The starting design was a 116-residue nanobody, modelled against a largely helical patch of a Rho termination factor N-terminal domain-containing protein from Sphingomonas. All structures and outcomes here came from computation, and none from experiment.

Target sequence: MKKIYLIGAAMVGTKLRYPSDGVIETSPEQADDLVKAGLARVDDLDSLKVDELRAIALAESVSVGPAVLKDDLIAAIRARRQNKA

Starting nanobody: QVQLQESGGGLVQAGGSLRLSCVASGRTFGLGIHVWFRQAPGKERKFVAAIAGRLLIYAESVKGRFTISRDNAKNTVHLQMNSLKPEDTAVYYCHSIDGDTLAEYWGKGTQVTVSS

Predicted starting complex, target first:
Amino acid sequence: MKKIYLIGAAMVGTKLRYPSDGVIETSPEQADDLVKAGLARVDDLDSLKVDELRAIALAESVSVGPAVLKDDLIAAIRARRQNKA
Amino acid sequence: QVQLQESGGGLVQAGGSLRLSCVASGRTFGLGIHVWFRQAPGKERKFVAAIAGRLLIYAESVKGRFTISRDNAKNTVHLQMNSLKPEDTAVYYCHSIDGDTLAEYWGKGTQVTVSS
């Protein structure tokens, strides 16, 4: 299973899914197909270091405090992505 | 104390290239976060690119045209800008965050002007 987030509405398996659904777990093959189609991006946040997560937060305009824990930083990024709709 | 200085800006025709440099003086950066932002007249400052460890991040508007890189031996971060467009016209700022202390540093900016 691979974690992704949607850019727009897309069929995942037999269900129409939306960015507001948040993180979606699907087969590696389907995740790759959706990413190649420009409909999804990989969510690999759990595997990243704090500095990498802060860089992503900066890139995605996510406001975080200076004493944020890794899990809080990941949650903030995911929340921003989910609410972009 | 770390100070950042940008260089390499200027006037260039559309389709041209520029290479920006950001040199740190004082202590070595280490494996922190290094970012380029830009600010066009009358607009908010916007993210351009970042390097953090091995992670490279680009704004969608510059992906495939700009390349961020780091030369640790010279305490320098570069932004190679190719296929420049008039909408790339802005003051480009170097920004760094120390990986250990989280101290933030900004350069004074370098003007890039792309004529059509």

Numbering runs sequentially along each chain, without an antibody scheme. The binder's I33, in CDR1, lay against target D51, R54 and A55. In CDR2, binder A52 met target D51 and E52, while binder L55 and I57 shared target I56. Framework residue F47 covered target A59, and L102 in CDR3 reached target R54 and P66. A script chose the changes, and each candidate was built from and compared with the best design so far, called the parent sequence.

The first candidate combined L31I in CDR1 with I57R in CDR2. Binder L31 had only grazed target D51, whereas I57 had rested on target A55 and I56. Predicted binding by this variant trailed far behind that of the parent sequence. No reliable pose emerged. A long, charged arginine probably suited that nonpolar patch poorly, though the two changes could not be judged separately.

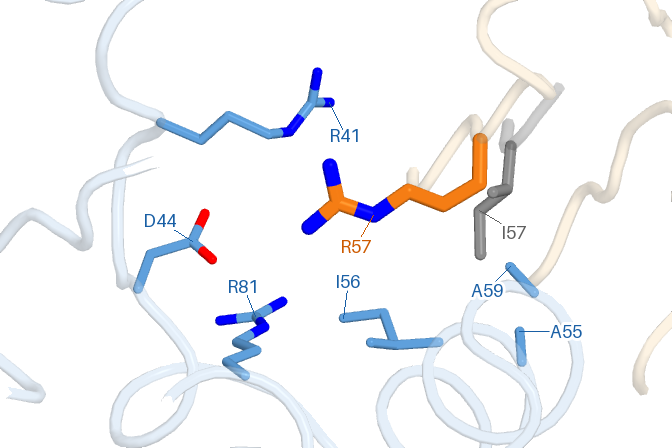
I57R near target A55, I56 and A59, with the old side chain gray, the new one orange and target residues blue. In every panel, a dashed line is a polar contact in that particular model; only those that persist from model to model count as bonds in the text.

Next came L55I, at a CDR2 leucine that had leaned on target E52 and I56. The model suggested that L55I hindered recognition of the target. It could not place the variant with confidence. Isoleucine is as large and greasy as leucine but branches closer to the backbone, so shape seemed to matter here.

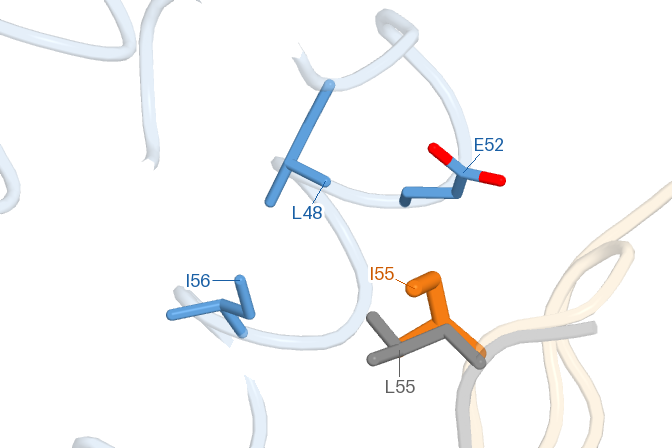
L55I beside target L48, E52 and I56.

Another candidate paired L55P with I97V, replacing that same leucine and a CDR3 isoleucine that had brushed target L58. Where these changes were made, computed affinity slipped sharply. The complex had no dependable arrangement. Proline lacks leucine's reach and constrains the backbone, which may have disturbed CDR2, although the shorter valine could also have contributed.

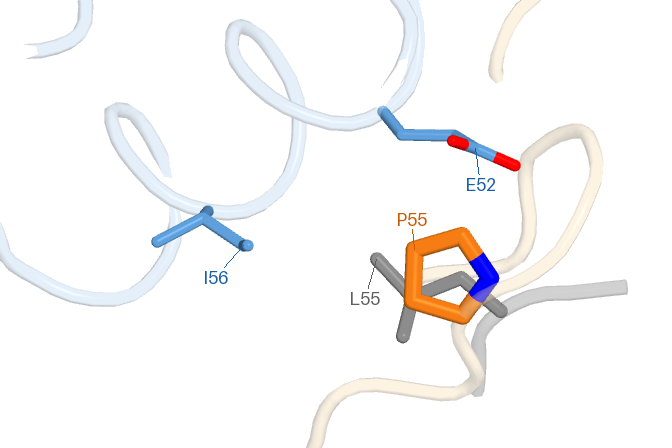
L55P with target E52 and I56.

L55I was then joined by I57F, altering both CDR2 side chains that had shared target I56. Applied to this binder, the pair was predicted to be highly detrimental to binding. The binding geometry was left uncertain. Because the loss exceeded that from L55I alone, the bulky phenylalanine probably added a penalty of its own.

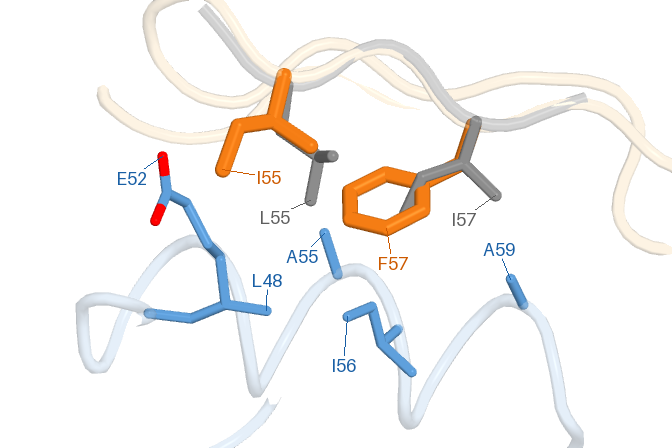
L55I and I57F laid onto the earlier design's pose, near target E52, A55, I56 and A59.

I57F was also tried alone, replacing the isoleucine over target A55 and I56. In the prediction, it seemed to hurt binding badly. Again there was no trustworthy pose, so this change was disruptive even with binder L55 intact. A rigid ring may not have fitted against the helix where a compact, branched side chain had.

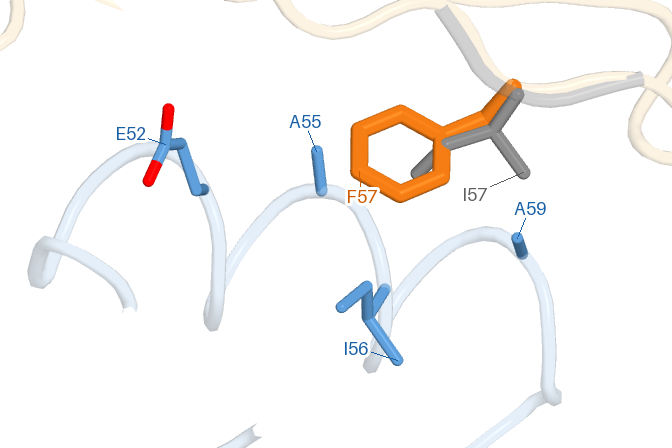
I57F laid onto the earlier design's pose, beside target A55, I56 and A59.

I33H changed the CDR1 residue that had nestled among target D51, R54 and A55. The binder with I33H was predicted to underperform the parent sequence by a wide margin. No convincing placement was found. Histidine might look like a good partner for an aspartate, but its flat, polar ring was probably a poor substitute for isoleucine's nonpolar packing.

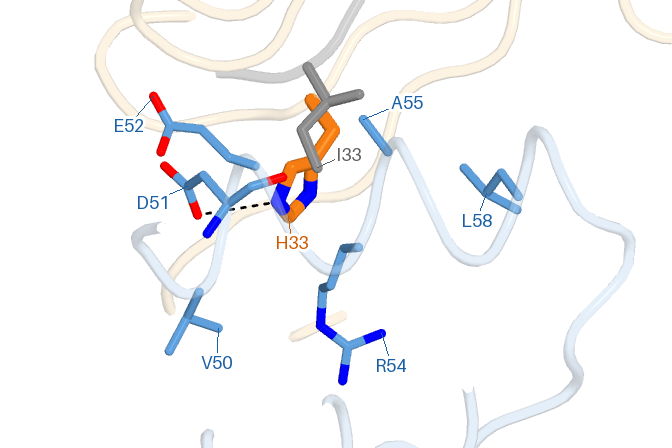
I33H among target D51, R54, A55 and L58.

The next candidate carried V35L in CDR1 and G99N in CDR3. Binder V35 had only just reached target L58, and G99 had skimmed target D51. Modelled binding by this variant surpassed that of the parent sequence, and both changes were carried forward. Binder L35 now pressed against target L58, as did binder I97, while N99 formed a hydrogen bond to target D51. The longer leucine plausibly filled a gap, but either change could have supplied the gain.

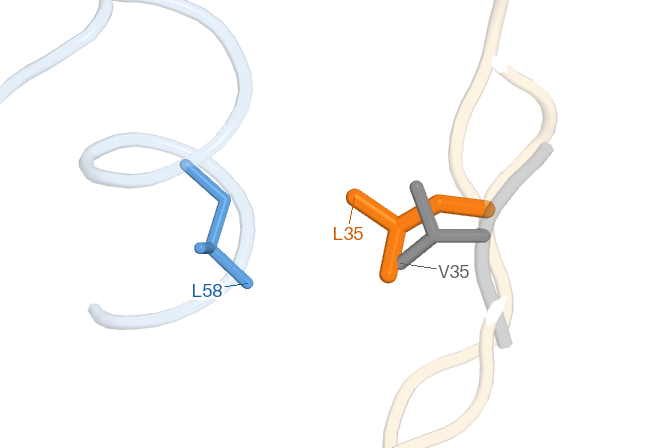
V35L next to target L58.

G32R in CDR1 was then combined with R54G in CDR2. Binder G32 had made no consistent target contact, and the binder's own R54 had lightly touched target E52. The model suggested that this pair greatly hindered recognition. Neither new residue held a steady contact, the pose shifted, and binder I57 lost a contact with target A59. Moving a flexible glycine from one loop to another may have changed how both sat.

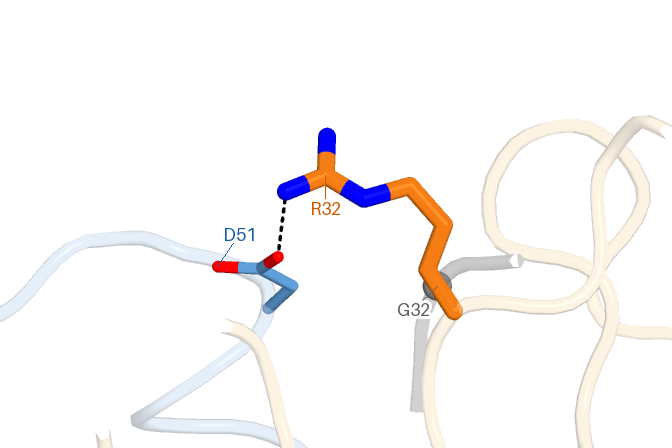
G32R shown with target D51.

Another candidate paired G32R with F29S, at two CDR1 positions that had lacked any lasting contact with the target. With these changes, predicted affinity climbed, and the variant became the parent sequence. Binder R32 now formed a salt bridge with target D51, while S29 made no steady contact. The charge pairing was a likely contributor. Since arginine had formed no such bridge in the previous candidate, it may have depended on losing binder F29, keeping binder R54, or both.

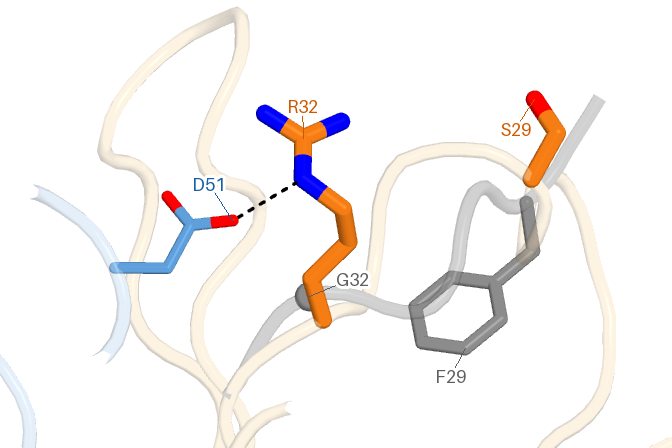
G32R and F29S shown with target D51.

R54G returned by itself, removing the binder arginine at the edge of target E52. Applied to this parent sequence, it was predicted to be roughly neutral for binding and was not kept. The glycine had no regular target contact, and the binder took a different pose. This variant differed from the earlier G32R and R54G candidate only by F29S, hinting that position 29 mattered indirectly.

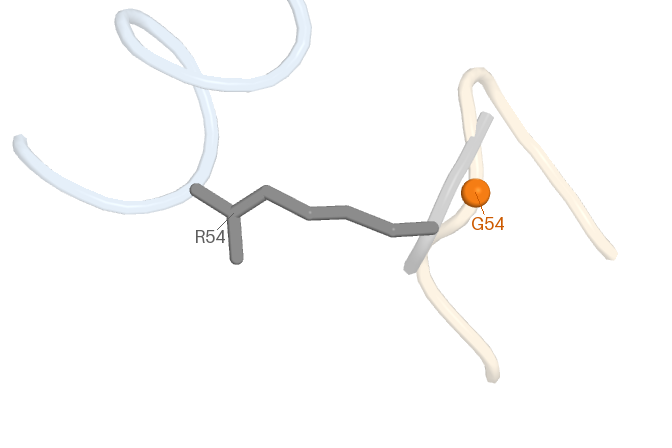
R54G with the old binder laid onto the new pose, and no target residue close enough to draw.

R32D and A52E came next. Binder R32 had been paired with target D51, and A52 in CDR2 had by then only lightly contacted target D51, E52 and A55. Together, the changes seemed to hurt modelled binding severely. The salt bridge vanished and the binder sat differently, with its new E52 against target A10 and L39. Two added negative charges were probably repelled by the target's acidic D51 and E52.

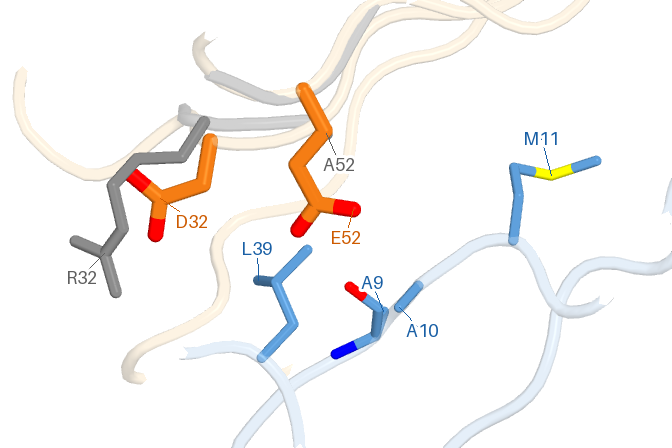
A52E and R32D with the old binder laid onto the new pose, showing target A9, A10, M11 and L39.

N99G restored the original CDR3 glycine, removing an asparagine that had both touched and hydrogen-bonded to target D51. The binder with N99G was predicted to outbind the parent sequence, and it took over that role. G99 made only glancing contact, but binder R32 now lay snugly against target D51 while keeping its salt bridge. The asparagine may have crowded the arginine, making its hydrogen bond worth less than the space it occupied.

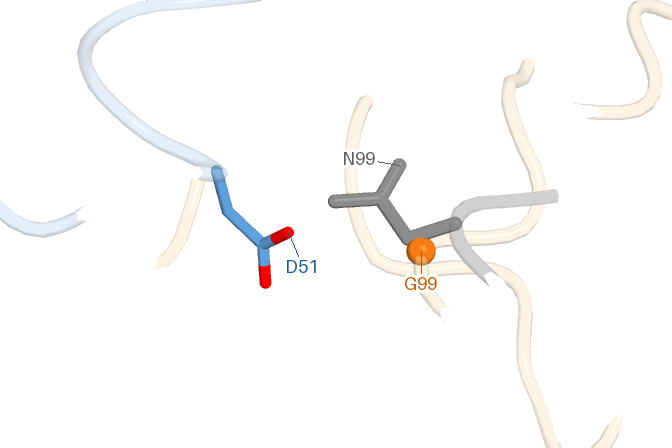
N99G beside target D51.

L102Y replaced the CDR3 leucine that had rested against target R54 and the loop residue P66. Predicted binding by the L102Y variant resembled that of the parent sequence, so leucine stayed. Tyrosine kept both contacts, suggesting room for a ring at this site. Elsewhere, a salt bridge between binder framework residue E60 and target strand residue R41 was lost, with no clear net cost.

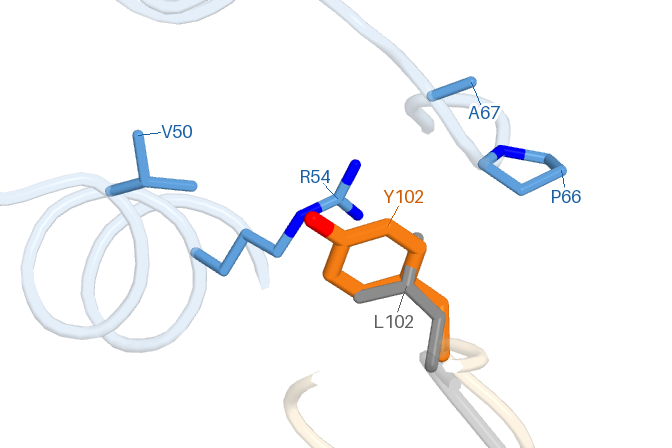
L102Y near target V50, R54, P66 and A67.

G99F put a large ring in place of the glycine that had skirted target D51. The model suggested that it strongly hindered recognition of the target. Phenylalanine settled against target D51, but binder R32 lost its close packing there. As with asparagine, a side chain at position 99 appeared to compete with the arginine, so a new contact came at the expense of a more useful one.

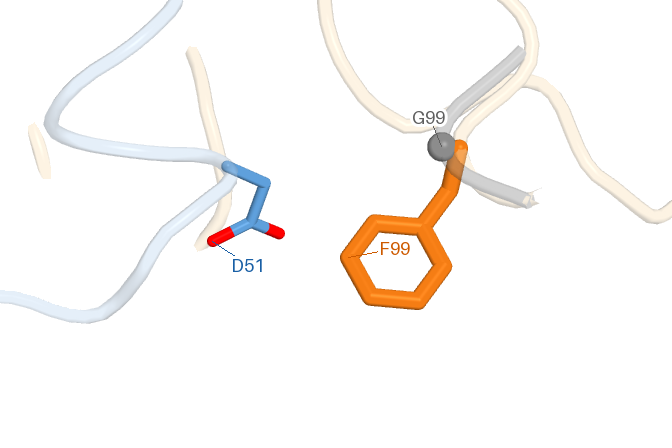
G99F next to target D51.

R32Y exchanged the CDR1 arginine that had supplied both packing and a salt bridge to target D51. Where this change was made, expected affinity fell steeply. Tyrosine still lay against the aspartate but offered no positive charge. That pointed to charge pairing as the arginine's main contribution, consistent with the poor showing of the candidate containing R32D.

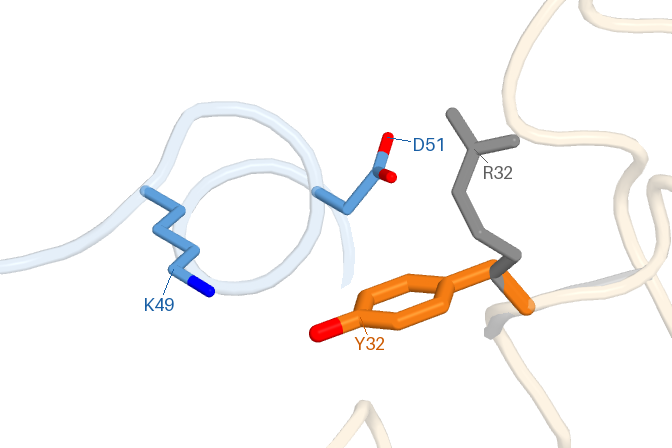
R32Y with target K49 and D51.

L35Y was tried together with A52P. Binder L35 had been seated on target L58, and A52 had loosely bordered target D51, E52 and A55. The combination was predicted to be very detrimental to binding. It yielded no reliable pose from which to read contacts. Tyrosine may have been too large for its site, or proline may have distorted CDR2, and neither was tested alone.

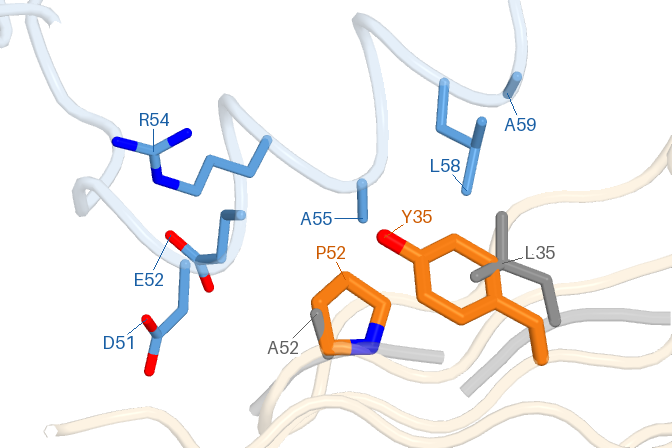
L35Y and A52P near target D51, E52, A55 and L58.

The best design overall was the one produced by N99G. It differed from the start by F29S, G32R and V35L, was predicted to bind far better, and had a confidently modelled interface.

Final nanobody: QVQLQESGGGLVQAGGSLRLSCVASGRTSGLRIHLWFRQAPGKERKFVAAIAGRLLIYAESVKGRFTISRDNAKNTVHLQMNSLKPEDTAVYYCHSIDGDTLAEYWGKGTQVTVSS

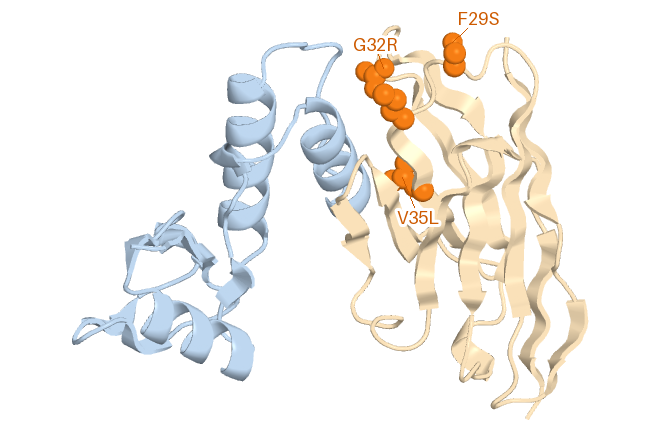
The whole final complex, with the target pale blue, the binder pale orange and the side chains changed by F29S, G32R and V35L as orange spheres.

For this target, the predictions favored aliphatic side chains fitted closely to the helix. Binder I33 covered target D51, R54 and A55; binder L55 and I57 spanned target E52, A55, I56 and A59; and binder L35 and I97 shared target L58. Around them, binder F47 met target A59, binder E60 paired with target R41, and position 102 accepted either leucine or tyrosine against target R54 and P66.

They also favored a positive charge at target D51, supplied by binder R32, with glycine at position 99 apparently leaving it room and serine at 29 perhaps helping indirectly. They argued against histidine at binder position 33, isoleucine at 55, and aromatic rings at 32, 57 or 99. With less certainty, because the changes came in pairs, they also disfavored proline in CDR2, arginine at 57, tyrosine at 35, and acidic side chains facing the target's D51 and E52.